# Shaping a minibinder against acylphosphatase

The target is an acylphosphatase from Planctomycetota, a member of a family of small enzymes that hydrolyse acyl phosphates. The binding site covers a glycine-rich loop, the helix that follows it and a short piece of strand.

Target sequence: MGETSATPIRRRVLFQGRVQGVGFRYTTASIARRHPVVGFVRNLPDGSVELVAEAAPSVLDQFLADIASEFAGNIRQQEVREAVRDEDFANFEIRR

Starting binder, 64 residues: SLDERLEALGQSLEDLLAAGVSPEVTELLLRAFLEANGVSPDDSRRIVAKWRRIAPPIEAYRRQ

This is the structural model for those sequences.
Amino acid sequence: MGETSATPIRRRVLFQGRVQGVGFRYTTASIARRHPVVGFVRNLPDGSVELVAEAAPSVLDQFLADIASEFAGNIRQQEVREAVRDEDFANFEIRR
Amino acid sequence: SLDERLEALGQSLEDLLAAGVSPEVTELLLRAFLEANGVSPDDSRRIVAKWRRIAPPIEAYRRQ
Repeated sequence: MGETSATPIRRRVLFQGRVQGVGFRYTTASIARRHPVVGFVRNLPDGSVELVAEAAPSVLDQFLADIASEFAGNIRQQEVREAVRDEDFANFEIRR
Repeated sequence: SLDERLEALGQSLEDLLAAGVSPEVTELLLRAFLEANGVSPDDSRRIVAKWRRIAPPIEAYRRQ
């Protein structure tokens, strides 16, 4: 029942649908500037978009909601998982 | 298919914007593609309108 909105967690999200070639990565990075979030977004070869984001849980919820609001008609499915910490992030970037 | 080619074009246009090509040029390329592929005027207007919303975040990212 508890969560620590100040304690960062890392989520990995896969977005599927008409999500490449529609400015998804750049819009996500723009939204990220309005949140205290770090991580990356990149296109995957299978046509999906991978987002790895680290922030307080409530910040991640708001960040993901903003993305979904911008791309509701494009996103067919998203898979959200808590991710292990296998690298450190200093900022939010678009990755190749 | 047309959907696959349009997706590939969109990725190329994003790259061009990020490289500094003007939004006007990317829009002209998009319109030429849609016309060459017989996309209806209504669909073309919708697609171009969505493309116009894409350019500002790409330009903002490029400037960083």

The target's loop contributes R18 and Q20 through G23, its helix F24 through T27, A29, S30 and R33, and its strand E93 and I94. The binder faces them with helices 1 and 3. All structures and binding outcomes here are computed, and none is measured. Each mutant carries one change and is compared with the incumbent, the best design up to that point.

## Charged side chains facing the target's loop

In helix 1, the binder's E14 hydrogen-bonds to the backbone of the target's G21, V22 and G23, rests against G21 and Y26, and forms a salt bridge with R25. Would E14N be expected to give a better binder than the incumbent?

No, the prediction is a far worse one. The mutant cannot be placed reliably on the target. Asparagine is shorter and neutral, so it probably cannot replace a carboxylate that both accepts backbone hydrogen bonds and pairs with an arginine.

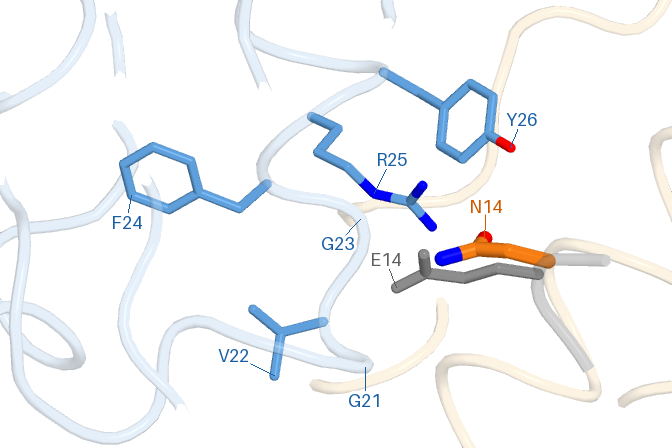
E14N overlaid on the earlier design's pose near the target's G21 through Y26, with the old side chain gray, the new one orange and target residues blue. Throughout, dashed lines are the polar contacts of just the one model drawn; the text goes by what most predictions agree on, which may be fewer bonds.

The binder's E7, earlier in helix 1, only grazes the target's Q20 and G21. Is any binding benefit predicted from E7K?

None: it is a large predicted liability. No dependable bound arrangement emerges. The old contacts explain little, but swapping a negative charge for a positive one may be costly near a site bearing R18 and R25.

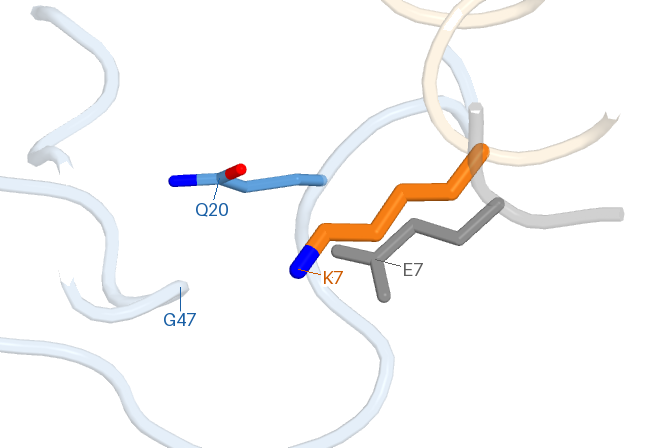
E7K with the target's Q20 and G47.

In helix 3, the binder's K50 lies close to the like charge of the target's R18. How should K50R rank against the incumbent in predicted binding?

Plainly below it. The mutant's position on the target is uncertain. Arginine keeps the positive charge, and its bulkier tip may be harder to accommodate beside R18.

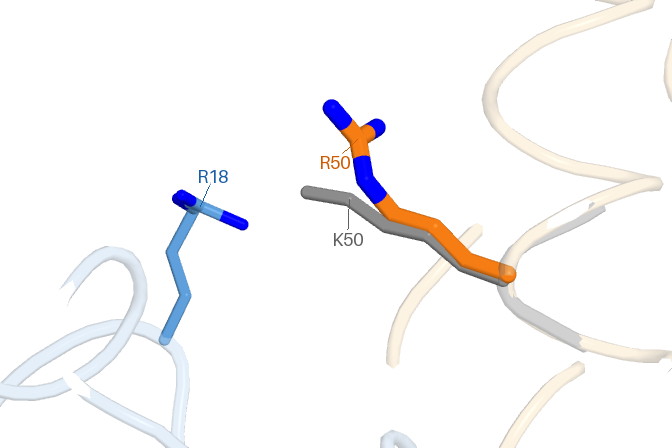
K50R overlaid on the earlier design's pose beside the target's R18.

## Around the target's Y26

The binder's I58, in helix 3, lies against the target's Y26. Is complex formation predicted to be favored or disfavored by I58V?

Strongly disfavored. The modelling settles on no trustworthy complex. Valine is just one carbon smaller, which suggests that the tyrosine needs the full reach of isoleucine for a snug fit.

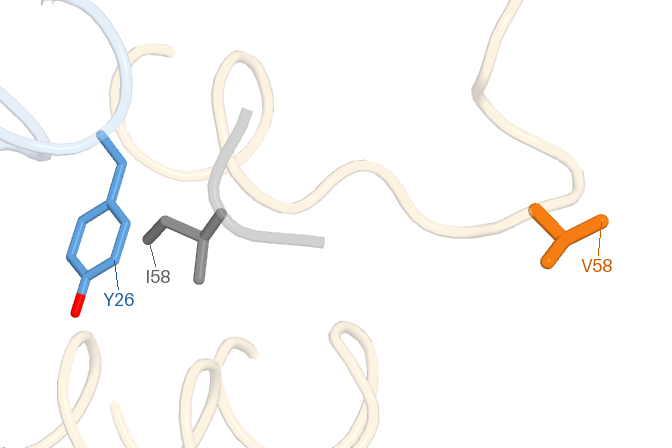
I58V overlaid on the earlier design's pose next to the target's Y26.

Back in helix 1, the binder's E14 holds the target's loop backbone and R25 while touching Y26. Is the E14R mutant predicted to bind more strongly than the incumbent?

No, far more weakly in the prediction. Again there is no reliable placement. Arginine puts a positive charge next to R25 and cannot accept hydrogen bonds from the loop. Together with E14N, this points to a need for the carboxylate.

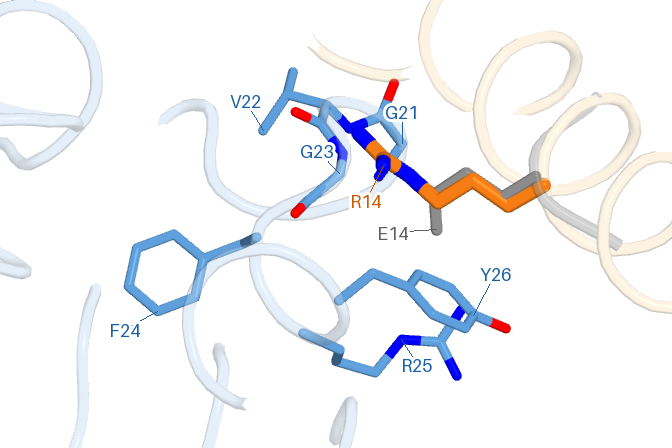
E14R overlaid on the earlier design's pose near the target's G21 through Y26.

The binder's A60, late in helix 3, makes only faint contact with the target's R33. Would ordering A60L be expected to yield a better binder?

No, a much worse one is predicted. How the mutant would sit is unclear. Leucine might crowd this edge of the interface, but the contacts do not establish a cause.

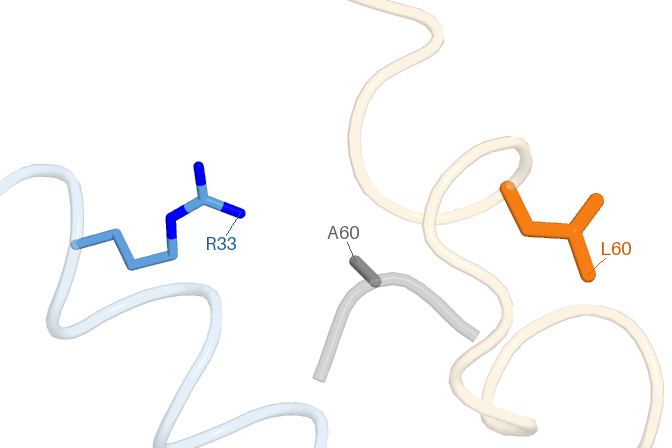
A60L overlaid on the earlier design's pose beside the target's R33.

The binder's P57 sits within helix 3, against the target's Y26 and T27. Does the modelling show any binding benefit from P57S?

Yes, a large predicted benefit, and this mutant becomes the incumbent. S57 keeps the contact with Y26 but not T27, and the binder's Y61 gains a hydrogen bond to the backbone of the target's I94. Proline lacks the amide hydrogen used in helical hydrogen bonding, so replacing it may let helix 3 settle into a better position.

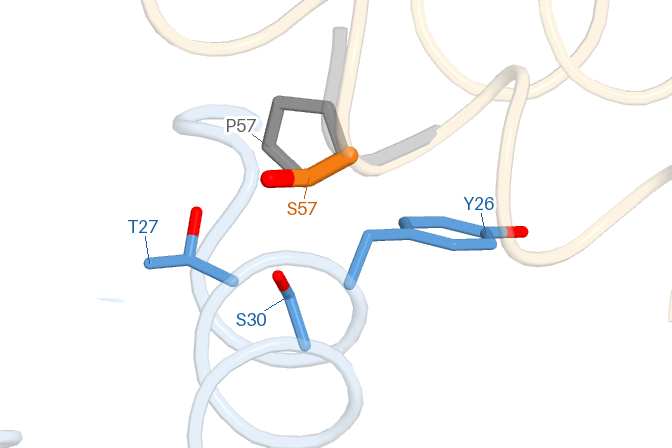
P57S with the target's Y26, T27 and S30.

## The R18 edge and the face of helix 3

The binder's E4, near the start of helix 1, has no lasting contact with the target. Where should E4D rank against the incumbent in predicted binding?

Plainly above it, so the new incumbent carries both P57S and E4D. D4 just brushes the target's R18. An acid suits that neighbor, but both residues are acids, and so faint a contact does not explain the gain.

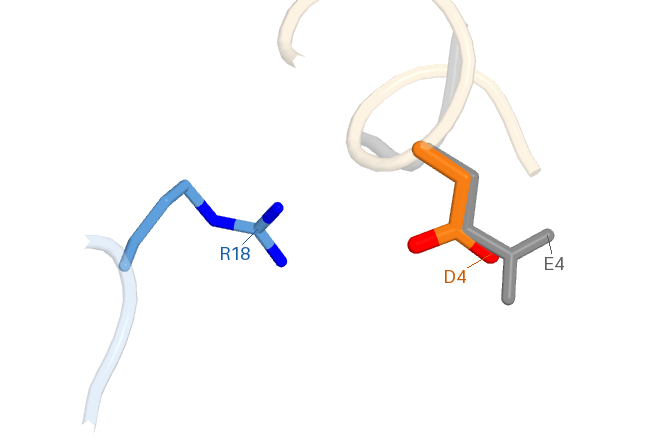
E4D with the target's R18.

The binder's Y61, in helix 3, nestles against the target's Y26, A29 and I94 and hydrogen-bonds to the I94 backbone. Does Y61H favor or disfavor the modelled complex?

It disfavors it heavily. H61 still touches Y26 and I94, but the A29 contact and the hydrogen bond disappear, and the binder's S57 loses touch with Y26. The smaller, more polar ring probably cannot fill the space and reach the strand's backbone as tyrosine does.

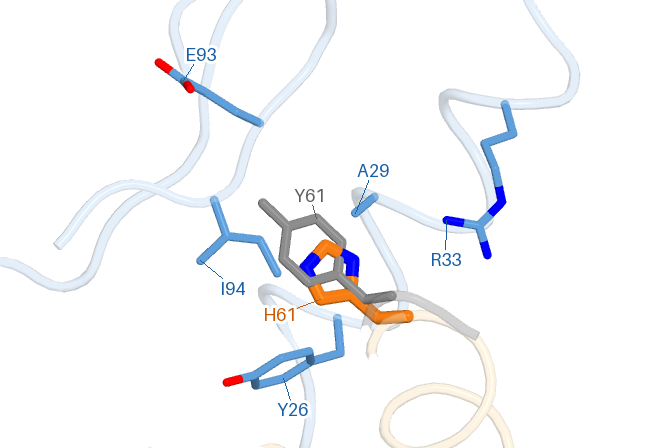
Y61H with the target's Y26, A29, R33, E93 and I94.

The binder's S57 rests on the target's Y26. Is S57L a stronger predicted binder than the incumbent?

Yes, plainly stronger in the prediction, and it takes over, with E4D retained. L57 lies against the target's T27 instead, while the binder's E14 loses its close packing with G23. Leucine favors helices and offers a nonpolar surface to the threonine, and either property could account for the gain.

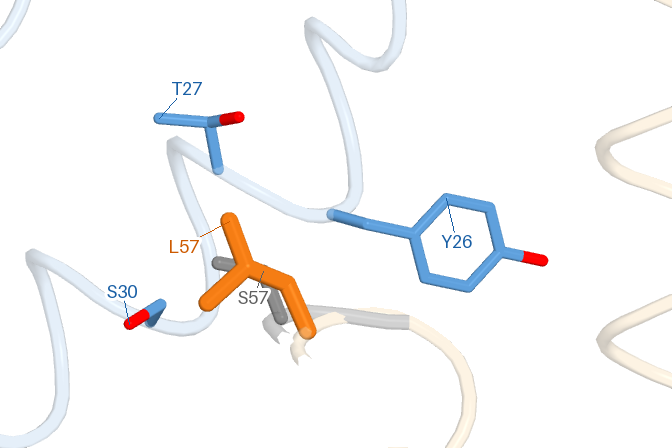
S57L with the target's Y26, T27 and S30.

The binder's I54, in helix 3, sits against the target's G23. Would I54M be expected to improve on the incumbent?

No, it is predicted to bind far worse. M54 touches both V22 and G23, but the salt bridges that the incumbent's D4 and E7 make with the target's R18 are lost. The longer, more flexible side chain may shift the binder along the loop, so an added local contact need not help the whole interface.

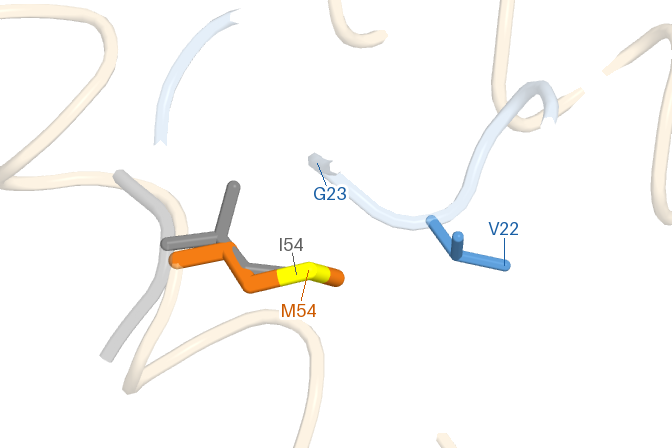
I54M with the target's V22 and G23.

Next door, the binder's R53 makes no persistent contact with the target. Is there any predicted binding benefit from R53I?

None, and the predicted cost is large. I53 makes no persistent contact either, although the binder's I54 now also touches the target's V22. These contacts do not explain the loss. Removing the charge, or adding a β-branched residue to the helix, may act indirectly.

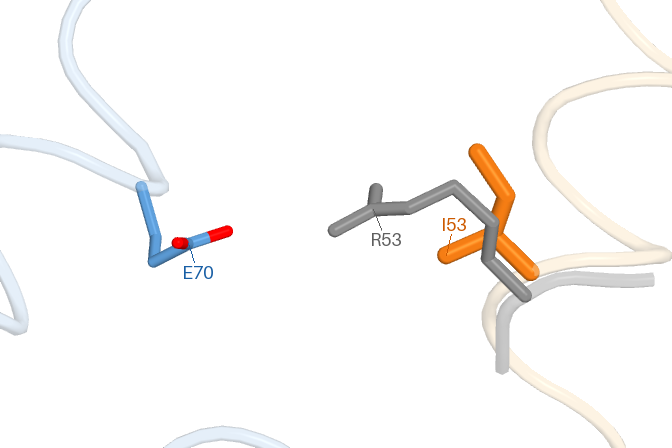
R53I with the target's E70.

The binder's Y61 still spans the target's Y26, A29 and I94, with its hydrogen bond to the I94 backbone. How should Y61A rank against the incumbent in predicted binding?

Plainly below it. A61 retains only the Y26 contact. Elsewhere, the binder's D15 gains a salt bridge with the target's R96, and the binder's E7 slips off Q20. As with histidine, the likely cost is the loss of tyrosine's reach across the target's helix and strand.

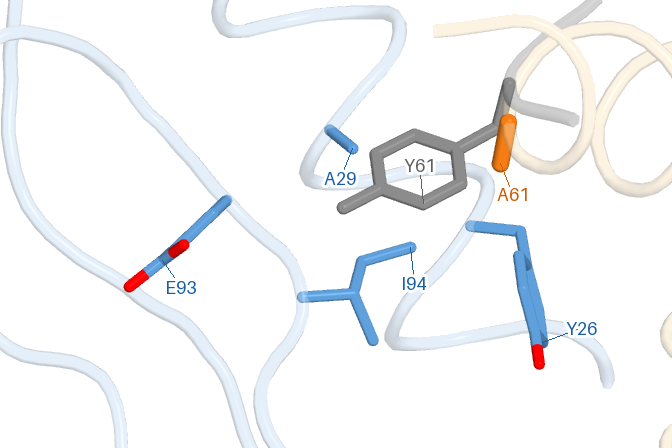
Y61A with the target's Y26, A29, E93 and I94.

## The binder's N-terminus and the target's T27

The binder's S1, in the loop before helix 1, has no regular partner on the target. Is complex formation predicted to be favored or disfavored by S1N?

Neither: predicted binding is about the same, and the incumbent stays. N1 also finds no regular partner. The binder's Q11 gains contact with the target's G21, while the binder's E14 loses contact with Y26. A free chain end probably accepts either small polar residue.

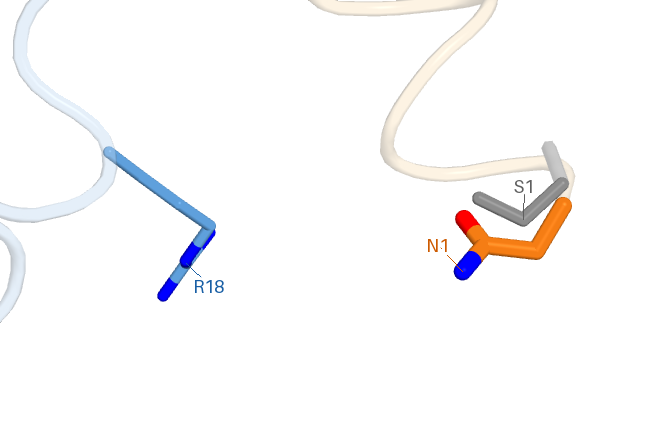
S1N with the target's R18.

In the incumbent, the binder's D4 forms a salt bridge with the target's R18. Is D4E, which restores the starting residue, predicted to bind more strongly?

No, the two are predicted to be about equivalent, and D4 is kept. E4 has no lasting target contact. The binder's E7 loses its salt bridge with R18 and its contact with Q20, while the binder's Q11 picks up G21. Aspartate's earlier advantage came alongside S57 and does not recur alongside L57, so it may depend on context, and the R18 salt bridges seem dispensable here. Their loss alone is therefore unlikely to explain I54M.

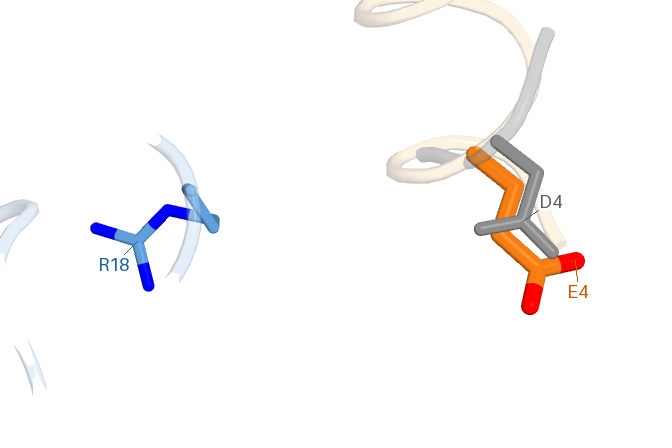
D4E with the target's R18.

The binder's L57 leans on the target's T27. Would ordering L57G be expected to give a better binder?

No, the prediction is a far worse one. G57 only skims the target's Y26, and the binder's I54 gains contact with V22. Glycine offers no side chain to T27 and, like proline, tends to destabilize helices, which fits the preference for serine over proline and leucine over serine.

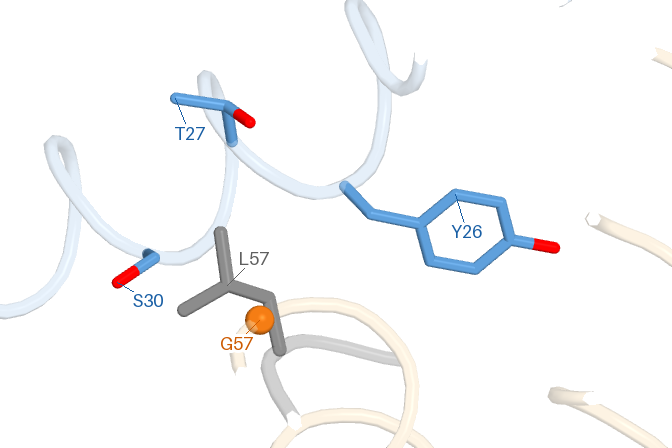
L57G with the target's Y26, T27 and S30.

## The whole interface

The best design overall carries E4D and P57L, the latter reached by way of serine. It is predicted to bind far better than the starting design, and its interface is modelled with confidence.

Final binder: SLDDRLEALGQSLEDLLAAGVSPEVTELLLRAFLEANGVSPDDSRRIVAKWRRIAPLIEAYRRQ

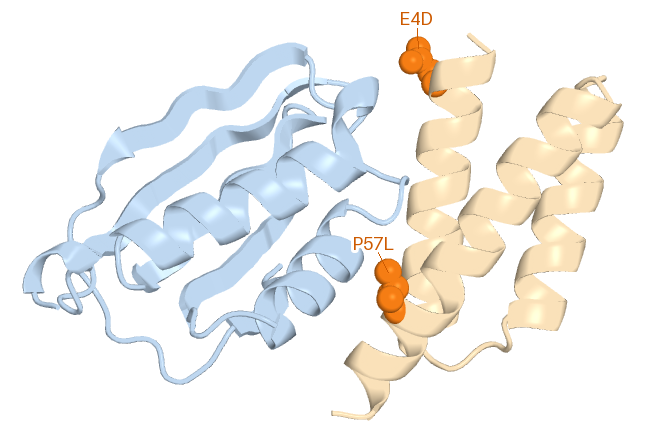
The whole final complex, with the target pale blue, the binder pale orange and the side chains that differ from the start as orange spheres.

On helix 1, the predictions favor glutamate at binder position 14, where it hydrogen-bonds to the target's loop backbone and pairs with R25. They also favor keeping the acid at position 7, near the target's R18 and Q20. Aspartate at position 4 is a weaker preference, and position 1 accepts serine or asparagine. The binder's Q11 and Q64 hydrogen-bond to the target's Q20 and R33 respectively, but neither is varied here.

On helix 3, the predictions favor a closely fitted, largely nonpolar face: isoleucine at 54 against the target's G23, leucine at 57 against T27, isoleucine at 58 against Y26, and tyrosine at 61 reaching across Y26 and A29 to the I94 backbone.

They argue against a positive charge at binder positions 7 or 14, a shorter neutral residue at 14, proline or glycine at 57, and smaller side chains at 58 or 61. They also disfavor arginine at 50, isoleucine at 53, methionine at 54 and leucine at 60, so even conservative changes, and those at positions with little target contact, deserve caution.